# A minibinder against a pyridoxamine 5'-phosphate oxidase domain protein

The starting design was a 92-residue minibinder that lay with its first helix across its target, a pyridoxamine 5'-phosphate oxidase N-terminal domain-containing protein from Candidatus Gottesmanbacteria. Binding was never measured; all structures and outcomes here came from computational prediction.

Target sequence: MNTKNKNIIKDILQATPLLSMASITKDGKSWICTAFYAYDDKLKLYFLTPPTTQHSKNLEKNASVAISVFDTHQNPDDKKRGLQIFGACHKAAGNEIEKGLRIYGKRFVDFGKKILSPEDIEKSKMHSRFYVVVPQKIKIFDELVFGEEIWVTVVI

Starting binder sequence: GFFSSFPILTDDPDEARELFAYIAGQGLIYVEDKFEKAGEKDLAKKADKLVKDYFKDIFGDKDLSVEEIKEKQKELAKEFDDILEELEKRRQ

Modelled complex:
């Protein structure tokens, strides 16, 4: 992936901290959820959700996901931008958990204060878990850079 | 000690490793913040290496029982307490 495209992706991720994620139910139907997320230098996305949710149960059966990241306050006349991300999502394990805690806490300061306090772990925070999206393909929509109605596809 | 009171309430070794990682990761971030603010970079590096070594032990050995994982948590908690005590001695 060239540096220009990676920088455009990071700019969009940095500007828009809420994702919408599509997952597949055990019956093969679509499901959708939203989450705040942080990202790393390899463009993996880290978010918190309870393992008991429907979307978490979907991921146990089928890790395939599609994700949209875009600013919902865009007007039709604006030069639009957004990402469509295709890949797999799994529950964080090992050092992925420590990484999630660091980058998520830095991005969301109020949450970071809570996750840095051992007292808060016992009270409520241990029922949510980090999940990691590993991108395989990213479609970039950036009309200022690529022109109107043009997507650029990057394979990871 | 400060970190030794976090319960691992499961009989599943995989879930116990998961909870260990959350407790250890939170502990590391907490002590690193204190060490960086105090200018004690060697203590921050010591804490980071300590957690990395425990993660290798916990996630590298598939045969650990829940009780062995709980014991490693108690050991790590004591190590964090010792490093924090060293910080307090330096501040005196």
């Amino acid at each position: 992936m060239n540096t220009k495209n990676k920088n455009i992706i990071k700019d969009i991720l940095q500007a828009t901290p809420l994702l919408s994620m599509a997952s597949i139910t055990k019956d093969g139907k679509s499901w959708i959820c939203t989450a705040f997320y942080a990202y790393d230098d390899k463009l993996k996305l880290y978010f918190l959700t309870p393992p008991t949710t429907q979307h978490s149960k979907n991921l146990e059966k089928n890790a395939s996901v599609a994700i949209s990241v875009f600013d919902t306050h865009q007007n039709p006349d604006d030069k639009k931008r957004g990402l469509q991300i295709f890949g797999a999502c799994h529950k964080a394990a090992g050092n992925e958990i420590e990484k999630g805690l660091r980058i998520y806490g830095k991005r969301f300061v109020d949450f970071g204060k809570k996750i840095l306090s051992p007292e808060d772990i016992e009270k409520s925070k241990m029922h949510s878990r980090f999940y990691v999206v590993v991108p395989q393909k990213i479609k970039i929509f950036d009309e200022l850079v690529f022109g109107e109605e043009i997507w650029v596809t990057v394979v990871i | 000690g400060f970190f030794s009171s976090f319960p691992i309430l499961t009989d599943d070794p995989d879930e116990a490793r998961e909870l260990f990682a959350y407790i250890a990761g939170q502990g590391l971030i907490y002590v690193e913040d204190k060490f960086e603010k105090a200018g004690e970079k060697d203590l921050a590096k010591k804490a980071d290496k300590l957690v990395k070594d425990y993660f290798k032990d916990i996630f590298g050995d598939k045969d650990l029982s829940v009780e062995e994982i709980k014991e490693k948590q108690k050991e790590l908690a004591k190590e964090f307490d010792d490093i924090l005590e060293e910080l307090e001695k330096r501040r005196q």

Along that helix, binder Ala21, Tyr22, Gln26, Leu28 and Ile29 met a largely nonpolar stretch of the target that included Ile97, Leu101, Ile115 and Met126. At either end, binder Glu18 formed salt bridges with target Lys91 and Arg129, and binder Glu32 with target Arg102. Phe6, in the binder's opening loop, rested against target Pro118 and Ile121, while Phe55 and Phe59 of its second helix lay by target Gly94.

## 1. Asp48Tyr

When it came to Asp48Tyr, predicted binding became far worse than for the starting design. The aspartate, in the binder's second helix, had only grazed target Arg102, and the variant could not be placed reliably on the target. A negative charge may have suited that neighborhood better than a bulky ring.

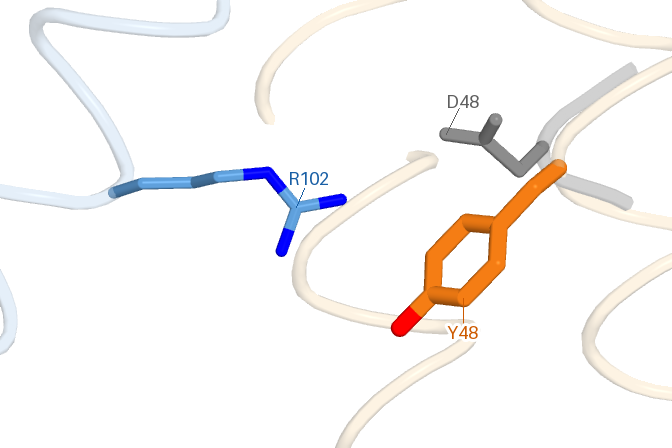
Asp48Tyr laid onto the earlier pose near target Arg102, with the old side chain gray, the new one orange and the target blue. These views use one predicted model apiece and draw its polar contacts as dashes; some don't hold up in repeat predictions, and the text doesn't count them.

## 2. Tyr22Ile

The Tyr22Ile variant looked like a large step backward in the prediction. The tyrosine had lain against target Ile97, Met126, Arg129 and Phe130 and hydrogen-bonded to the Phe130 backbone. With isoleucine, which has neither the reach nor the hydroxyl, no dependable binding mode emerged, suggesting that the tyrosine was an anchor.

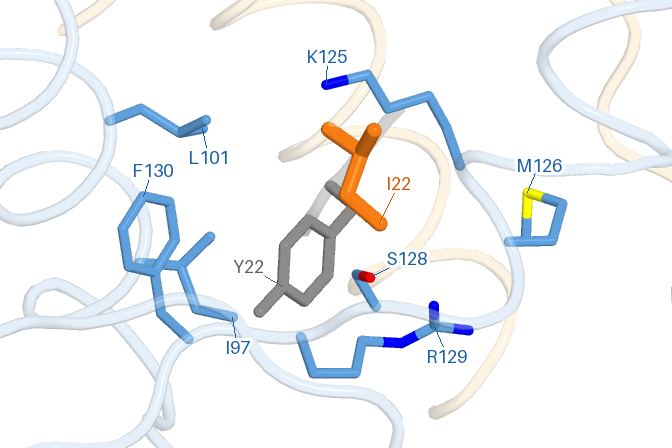
Tyr22Ile among target Ile97, Met126, Arg129 and Phe130.

## 3. Ser5Asn, Tyr22Ile and Gln26Phe

With Ser5Asn, Tyr22Ile and Gln26Phe together, predicted binding deteriorated sharply relative to the starting design. Binder Ser5, in the opening loop, had made no lasting contact, and Gln26 had touched target Ile115. The modelled complex became uncertain, but Tyr22Ile had done that alone, so little could be learned about the other replacements.

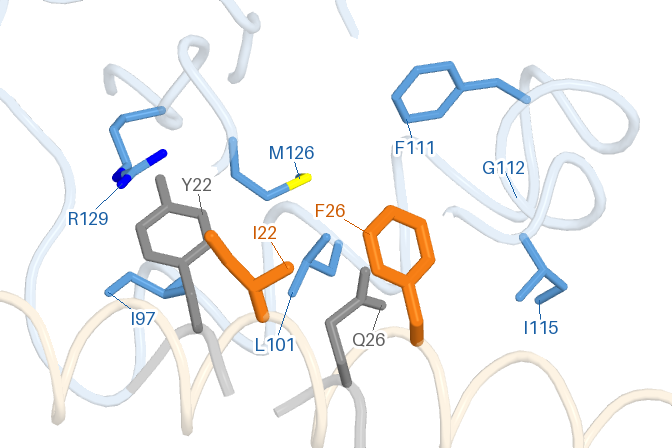
Gln26Phe and Tyr22Ile with target Ile97, Leu101, Ile115 and Met126.

## 4. Gln26Leu

As for Gln26Leu, binding was predicted to get much worse. Leucine might have seemed a natural partner for target Ile115, yet the binder no longer had a well-defined position. The site may have needed a polar tip or a longer, unbranched stem.

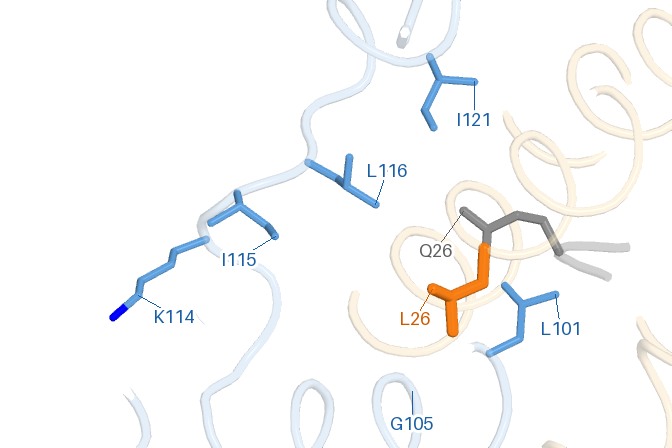
Gln26Leu near target Leu101, Ile115 and Leu116.

## 5. Leu19Phe

The Leu19Phe variant appeared to be a major setback in the model. This first-helix leucine had brushed target Met126 and Arg129. Phenylalanine left the placement in doubt, perhaps because its rigid ring fitted poorly there.

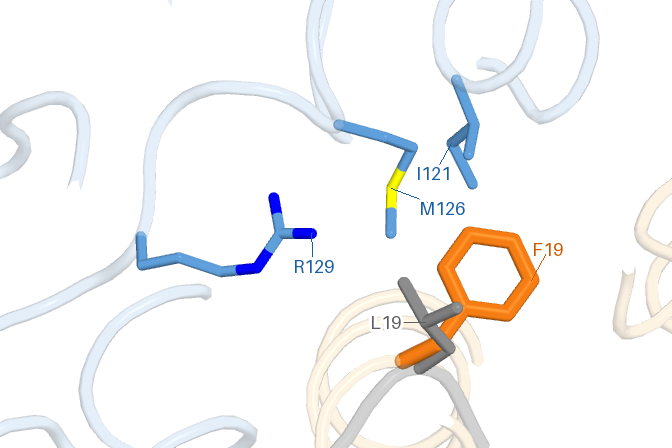
Leu19Phe laid onto the earlier pose beside target Met126 and Arg129.

## 6. Gly25Leu

With Gly25Leu, predicted binding improved over the starting design. Glycine had scarcely reached target Glu98 and Leu101, whereas leucine nestled against both and against Ile97. It probably filled a gap between the two helices, and leucine also favors helical structure more than glycine does.

Binder Glu15 gained a salt bridge to target Arg129 and binder Tyr30 reached target Leu116, while binder Ala21, Leu28 and Phe55 each gave up a contact. This variant became the best design so far.

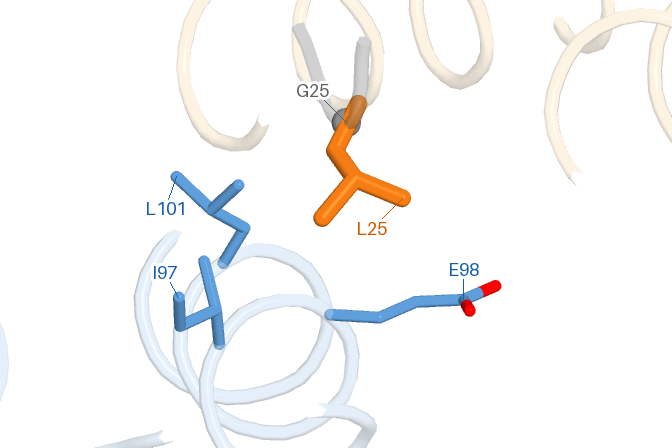
Gly25Leu against target Ile97, Glu98 and Leu101.

## 7. Phe80Leu

In the case of Phe80Leu, predicted binding fell far below that of the best design so far. This third-helix residue had no persistent contact with the target, so the interface did not explain why the pose became unreliable. The phenylalanine may have supported the binder's own fold.

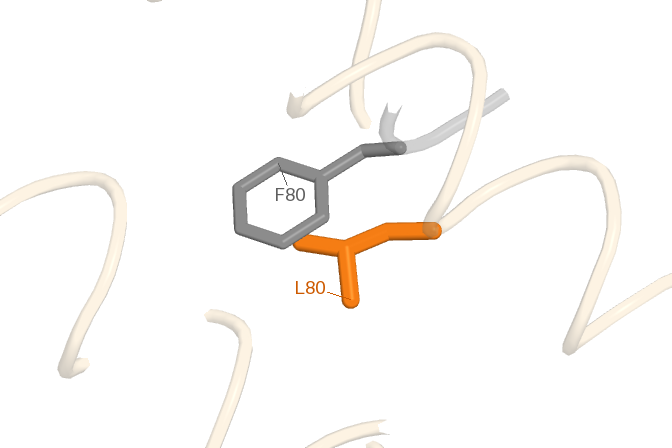
Phe80Leu, with no target residue close enough to be drawn.

## 8. Ile23Tyr

The Ile23Tyr variant looked considerably worse in the prediction. The first-helix isoleucine had lightly touched target Met126, but tyrosine found no steady partner, and the binder shifted. Binder Asp33 gained a salt bridge to target Lys113, while the binder's Glu15, Leu19 and Leu25 parted from target Arg129, Met126 and Glu98, respectively. In this setting, the ring apparently displaced useful contacts.

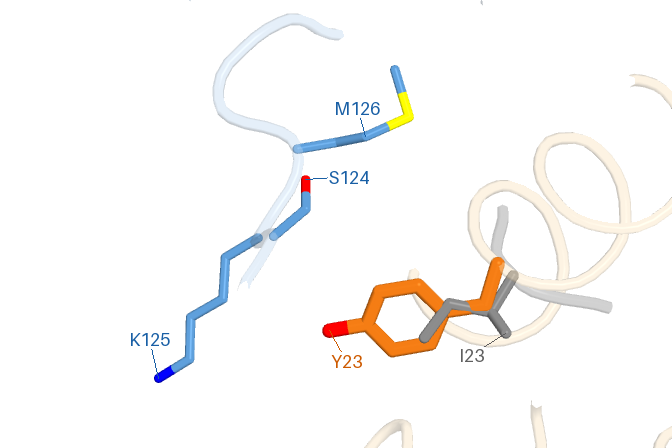
Ile23Tyr near target Ser124, Lys125 and Met126.

## 9. Ile23Pro

With Ile23Pro, modelled binding deteriorated greatly against the best design so far. Proline had no stable target contact, and the pose moved. Binder Asp48 paired with target Arg102, but the binder again lost its Glu15 bridge to target Arg129 and its Leu19 contact with target Met126. Lacking a backbone amide hydrogen, proline may have distorted the main binding helix.

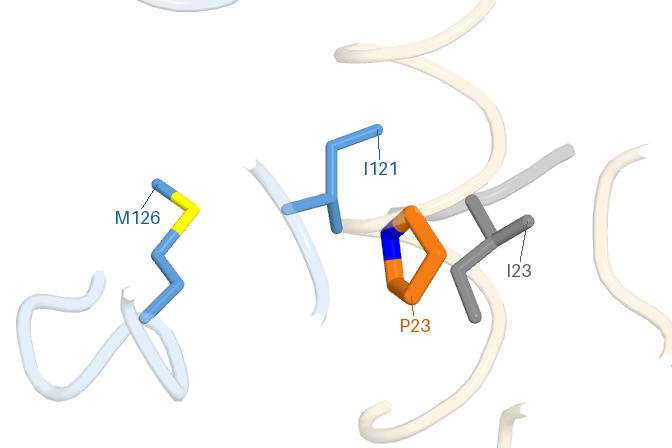
Ile23Pro near target Ile121 and Met126.

## 10. Leu25Lys

When it came to Leu25Lys, binding was expected to get far worse. The leucine's contacts with target Ile97, Glu98 and Leu101 gave way to an unresolved binding mode. Although the glutamate offered an opposite charge, placing lysine between nonpolar side chains probably cost more than any pairing could repay.

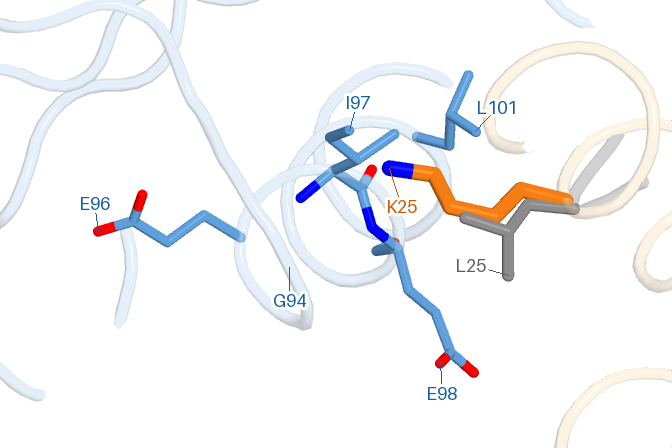
Leu25Lys laid onto the earlier pose by target Ile97, Glu98 and Leu101.

## 11. Phe6Val

The Phe6Val variant looked like a step backward in the model. Valine still touched target Ile121, though probably with less surface than the ring had offered. Elsewhere, binder Asp48 gained a salt bridge to target Arg102, and binder Glu15 lost its bridge to target Arg129.

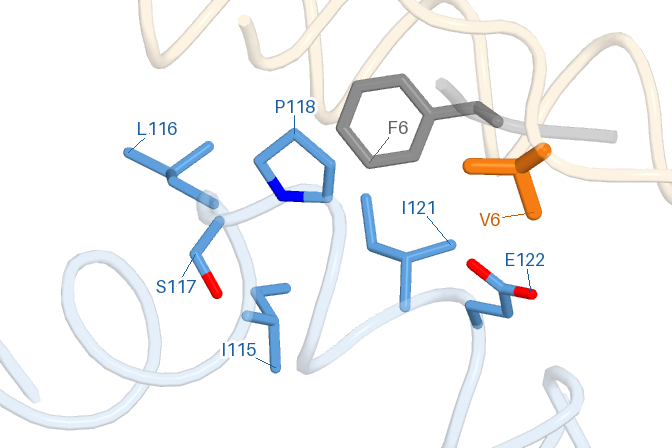
Phe6Val beside target Pro118 and Ile121.

## 12. Gln26Arg

With Gln26Arg, predicted binding stayed about level with the best design so far. Arginine kept the glutamine's contacts with target Leu101 and Ile115 and also reached Met126. Like glutamine, and unlike the leucine tried earlier, it offered a flexible stem with a polar end, which may explain the tolerance. The replacement was not carried forward.

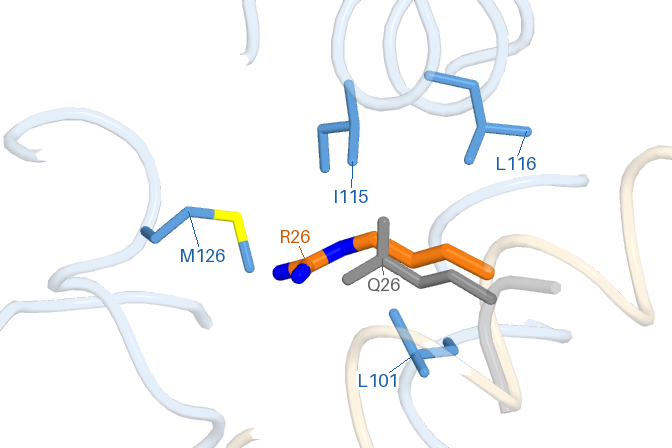
Gln26Arg among target Leu101, Ile115 and Met126.

## 13. Phe2Glu, Phe6Arg and Ile23Tyr

As for Phe2Glu, Phe6Arg and Ile23Tyr in combination, predicted binding got better. In the binder's opening loop, Glu2 gave up the phenylalanine's contact with target Leu116, while Arg6 stayed against target Ile121 and added hydrogen bonds to target Ser124, including its backbone. Binder Tyr23 now rested on target Met126 and hydrogen-bonded to its backbone. The pose shifted, bringing binder Glu15 into a salt bridge with target Lys125 and moving binder Leu19 from target Met126 to that lysine.

Ile23Tyr alone had fared badly, so its value apparently depended on its companions, and no single replacement could take the credit. All three were kept in the new best design so far.

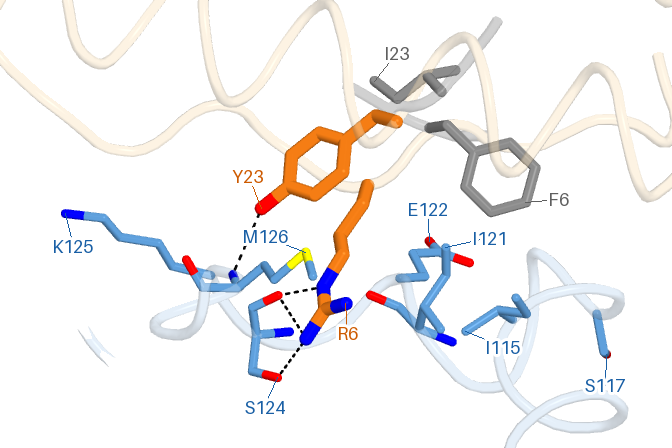
Phe6Arg and Ile23Tyr with target Ile121, Ser124, Lys125 and Met126.

## 14. Leu19Ile

The Leu19Ile variant appeared to be a setback in the prediction. Leucine had lain along target Lys125 and Arg129, whereas isoleucine only skimmed Ser124 and Arg129. The binder moved, gaining contacts with target Ile115, Leu116 and Ile121 but losing the Glu15 bridge to target Lys125 and the Arg6 bond to the target's Ser124 backbone. Since the two side chains are isomers, shape was the likely cause.

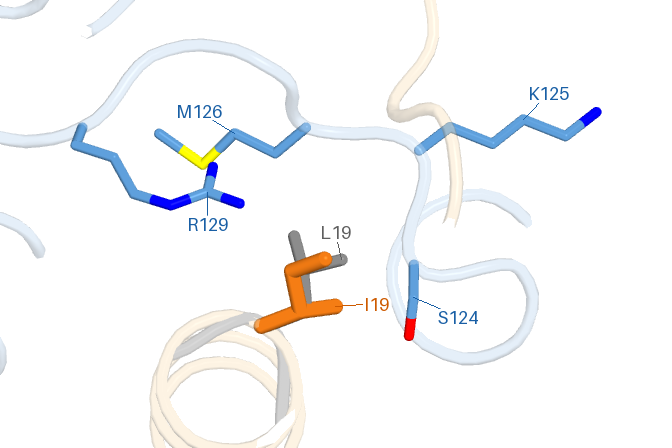
Leu19Ile near target Ser124, Lys125 and Arg129.

## 15. Arg6Phe, Leu19Phe and Glu85Asp

With Arg6Phe, Leu19Phe and Glu85Asp, predicted binding deteriorated relative to the best design so far. Binder Phe6 touched target Ile121 and Glu122 but could not reproduce the arginine's hydrogen bonds to target Ser124. Binder Phe19 kept only a marginal contact with target Arg129, and binder Glu15 lost its bridges to target Lys125 and Arg129. Position 85, in the third helix, had no steady contact in either form. The first two replacements were the likelier causes, though their effects could not be separated.

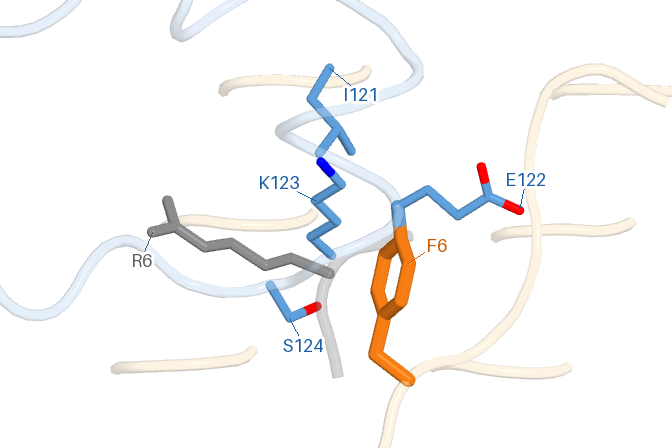
Arg6Phe with target Ile121, Glu122 and Ser124, the old binder laid onto the new pose.

## 16. Phe59Glu

When it came to Phe59Glu, binding was predicted to improve, and the replacement was kept. This second-helix position no longer touched the target consistently, with either side chain. Binder Arg6 gained a hydrogen bond to the target's Lys125 backbone and left target Ile121, while binder Phe3 left target Pro118. These changes elsewhere did not clearly explain the gain.

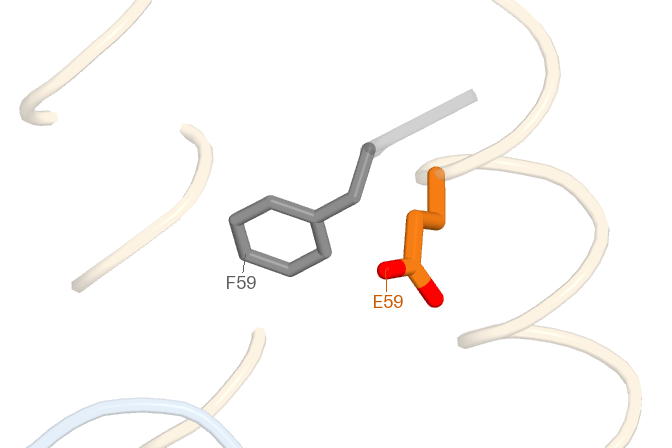
Phe59Glu, with no target residue near enough to be shown.

## The final design and what the target wanted

The best design overall carried Phe2Glu, Phe6Arg, Ile23Tyr, Gly25Leu and Phe59Glu. It was predicted to bind far better than the starting design, with a confidently modelled interface.

Final binder sequence: GEFSSRPILTDDPDEARELFAYYALQGLIYVEDKFEKAGEKDLAKKADKLVKDYFKDIEGDKDLSVEEIKEKQKELAKEFDDILEELEKRRQ

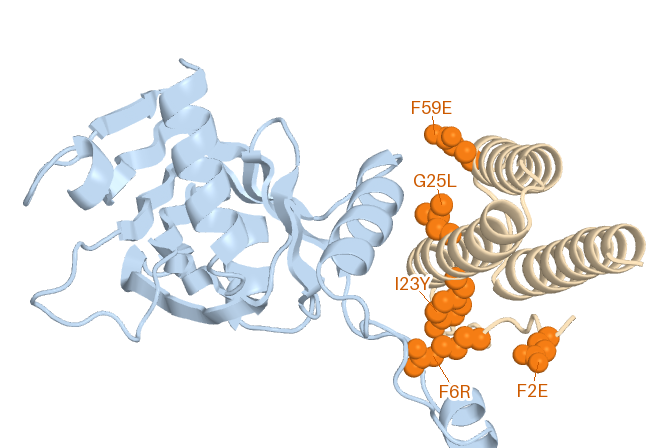
The final complex, with the target pale blue, the binder pale orange and the side chains that differ from the start as orange spheres.

The predictions favored an intact first helix with a largely nonpolar center. Binder Tyr22 supplied a ring that reached across target Ile97, Leu101 and Met126 and a hydrogen bond to the Phe130 backbone. Binder Leu25 and Ile29 provided aliphatic cover for the target helix bearing Ile97 and Leu101. Position 19 did best with leucine, and position 26 with a long side chain ending in a polar group.

Around this center, the favored design matched charges: binder Glu15, Glu18 and Glu32 met target Lys91, Arg102, Lys125 and Arg129, and binder Lys52 met target Glu98, although binder Asp48 remained close to that like charge. The backbone of the target's Ser124–Met126 loop took hydrogen bonds from binder Arg6 and Tyr23, which succeeded when introduced together with Glu2.

The predictions argued against isoleucine at binder positions 19 or 22, phenylalanine at 19, proline at 23, lysine at 25, leucine at 26, valine at 6 and tyrosine at 48. They also favored keeping binder Phe80, even though it lay away from the interface.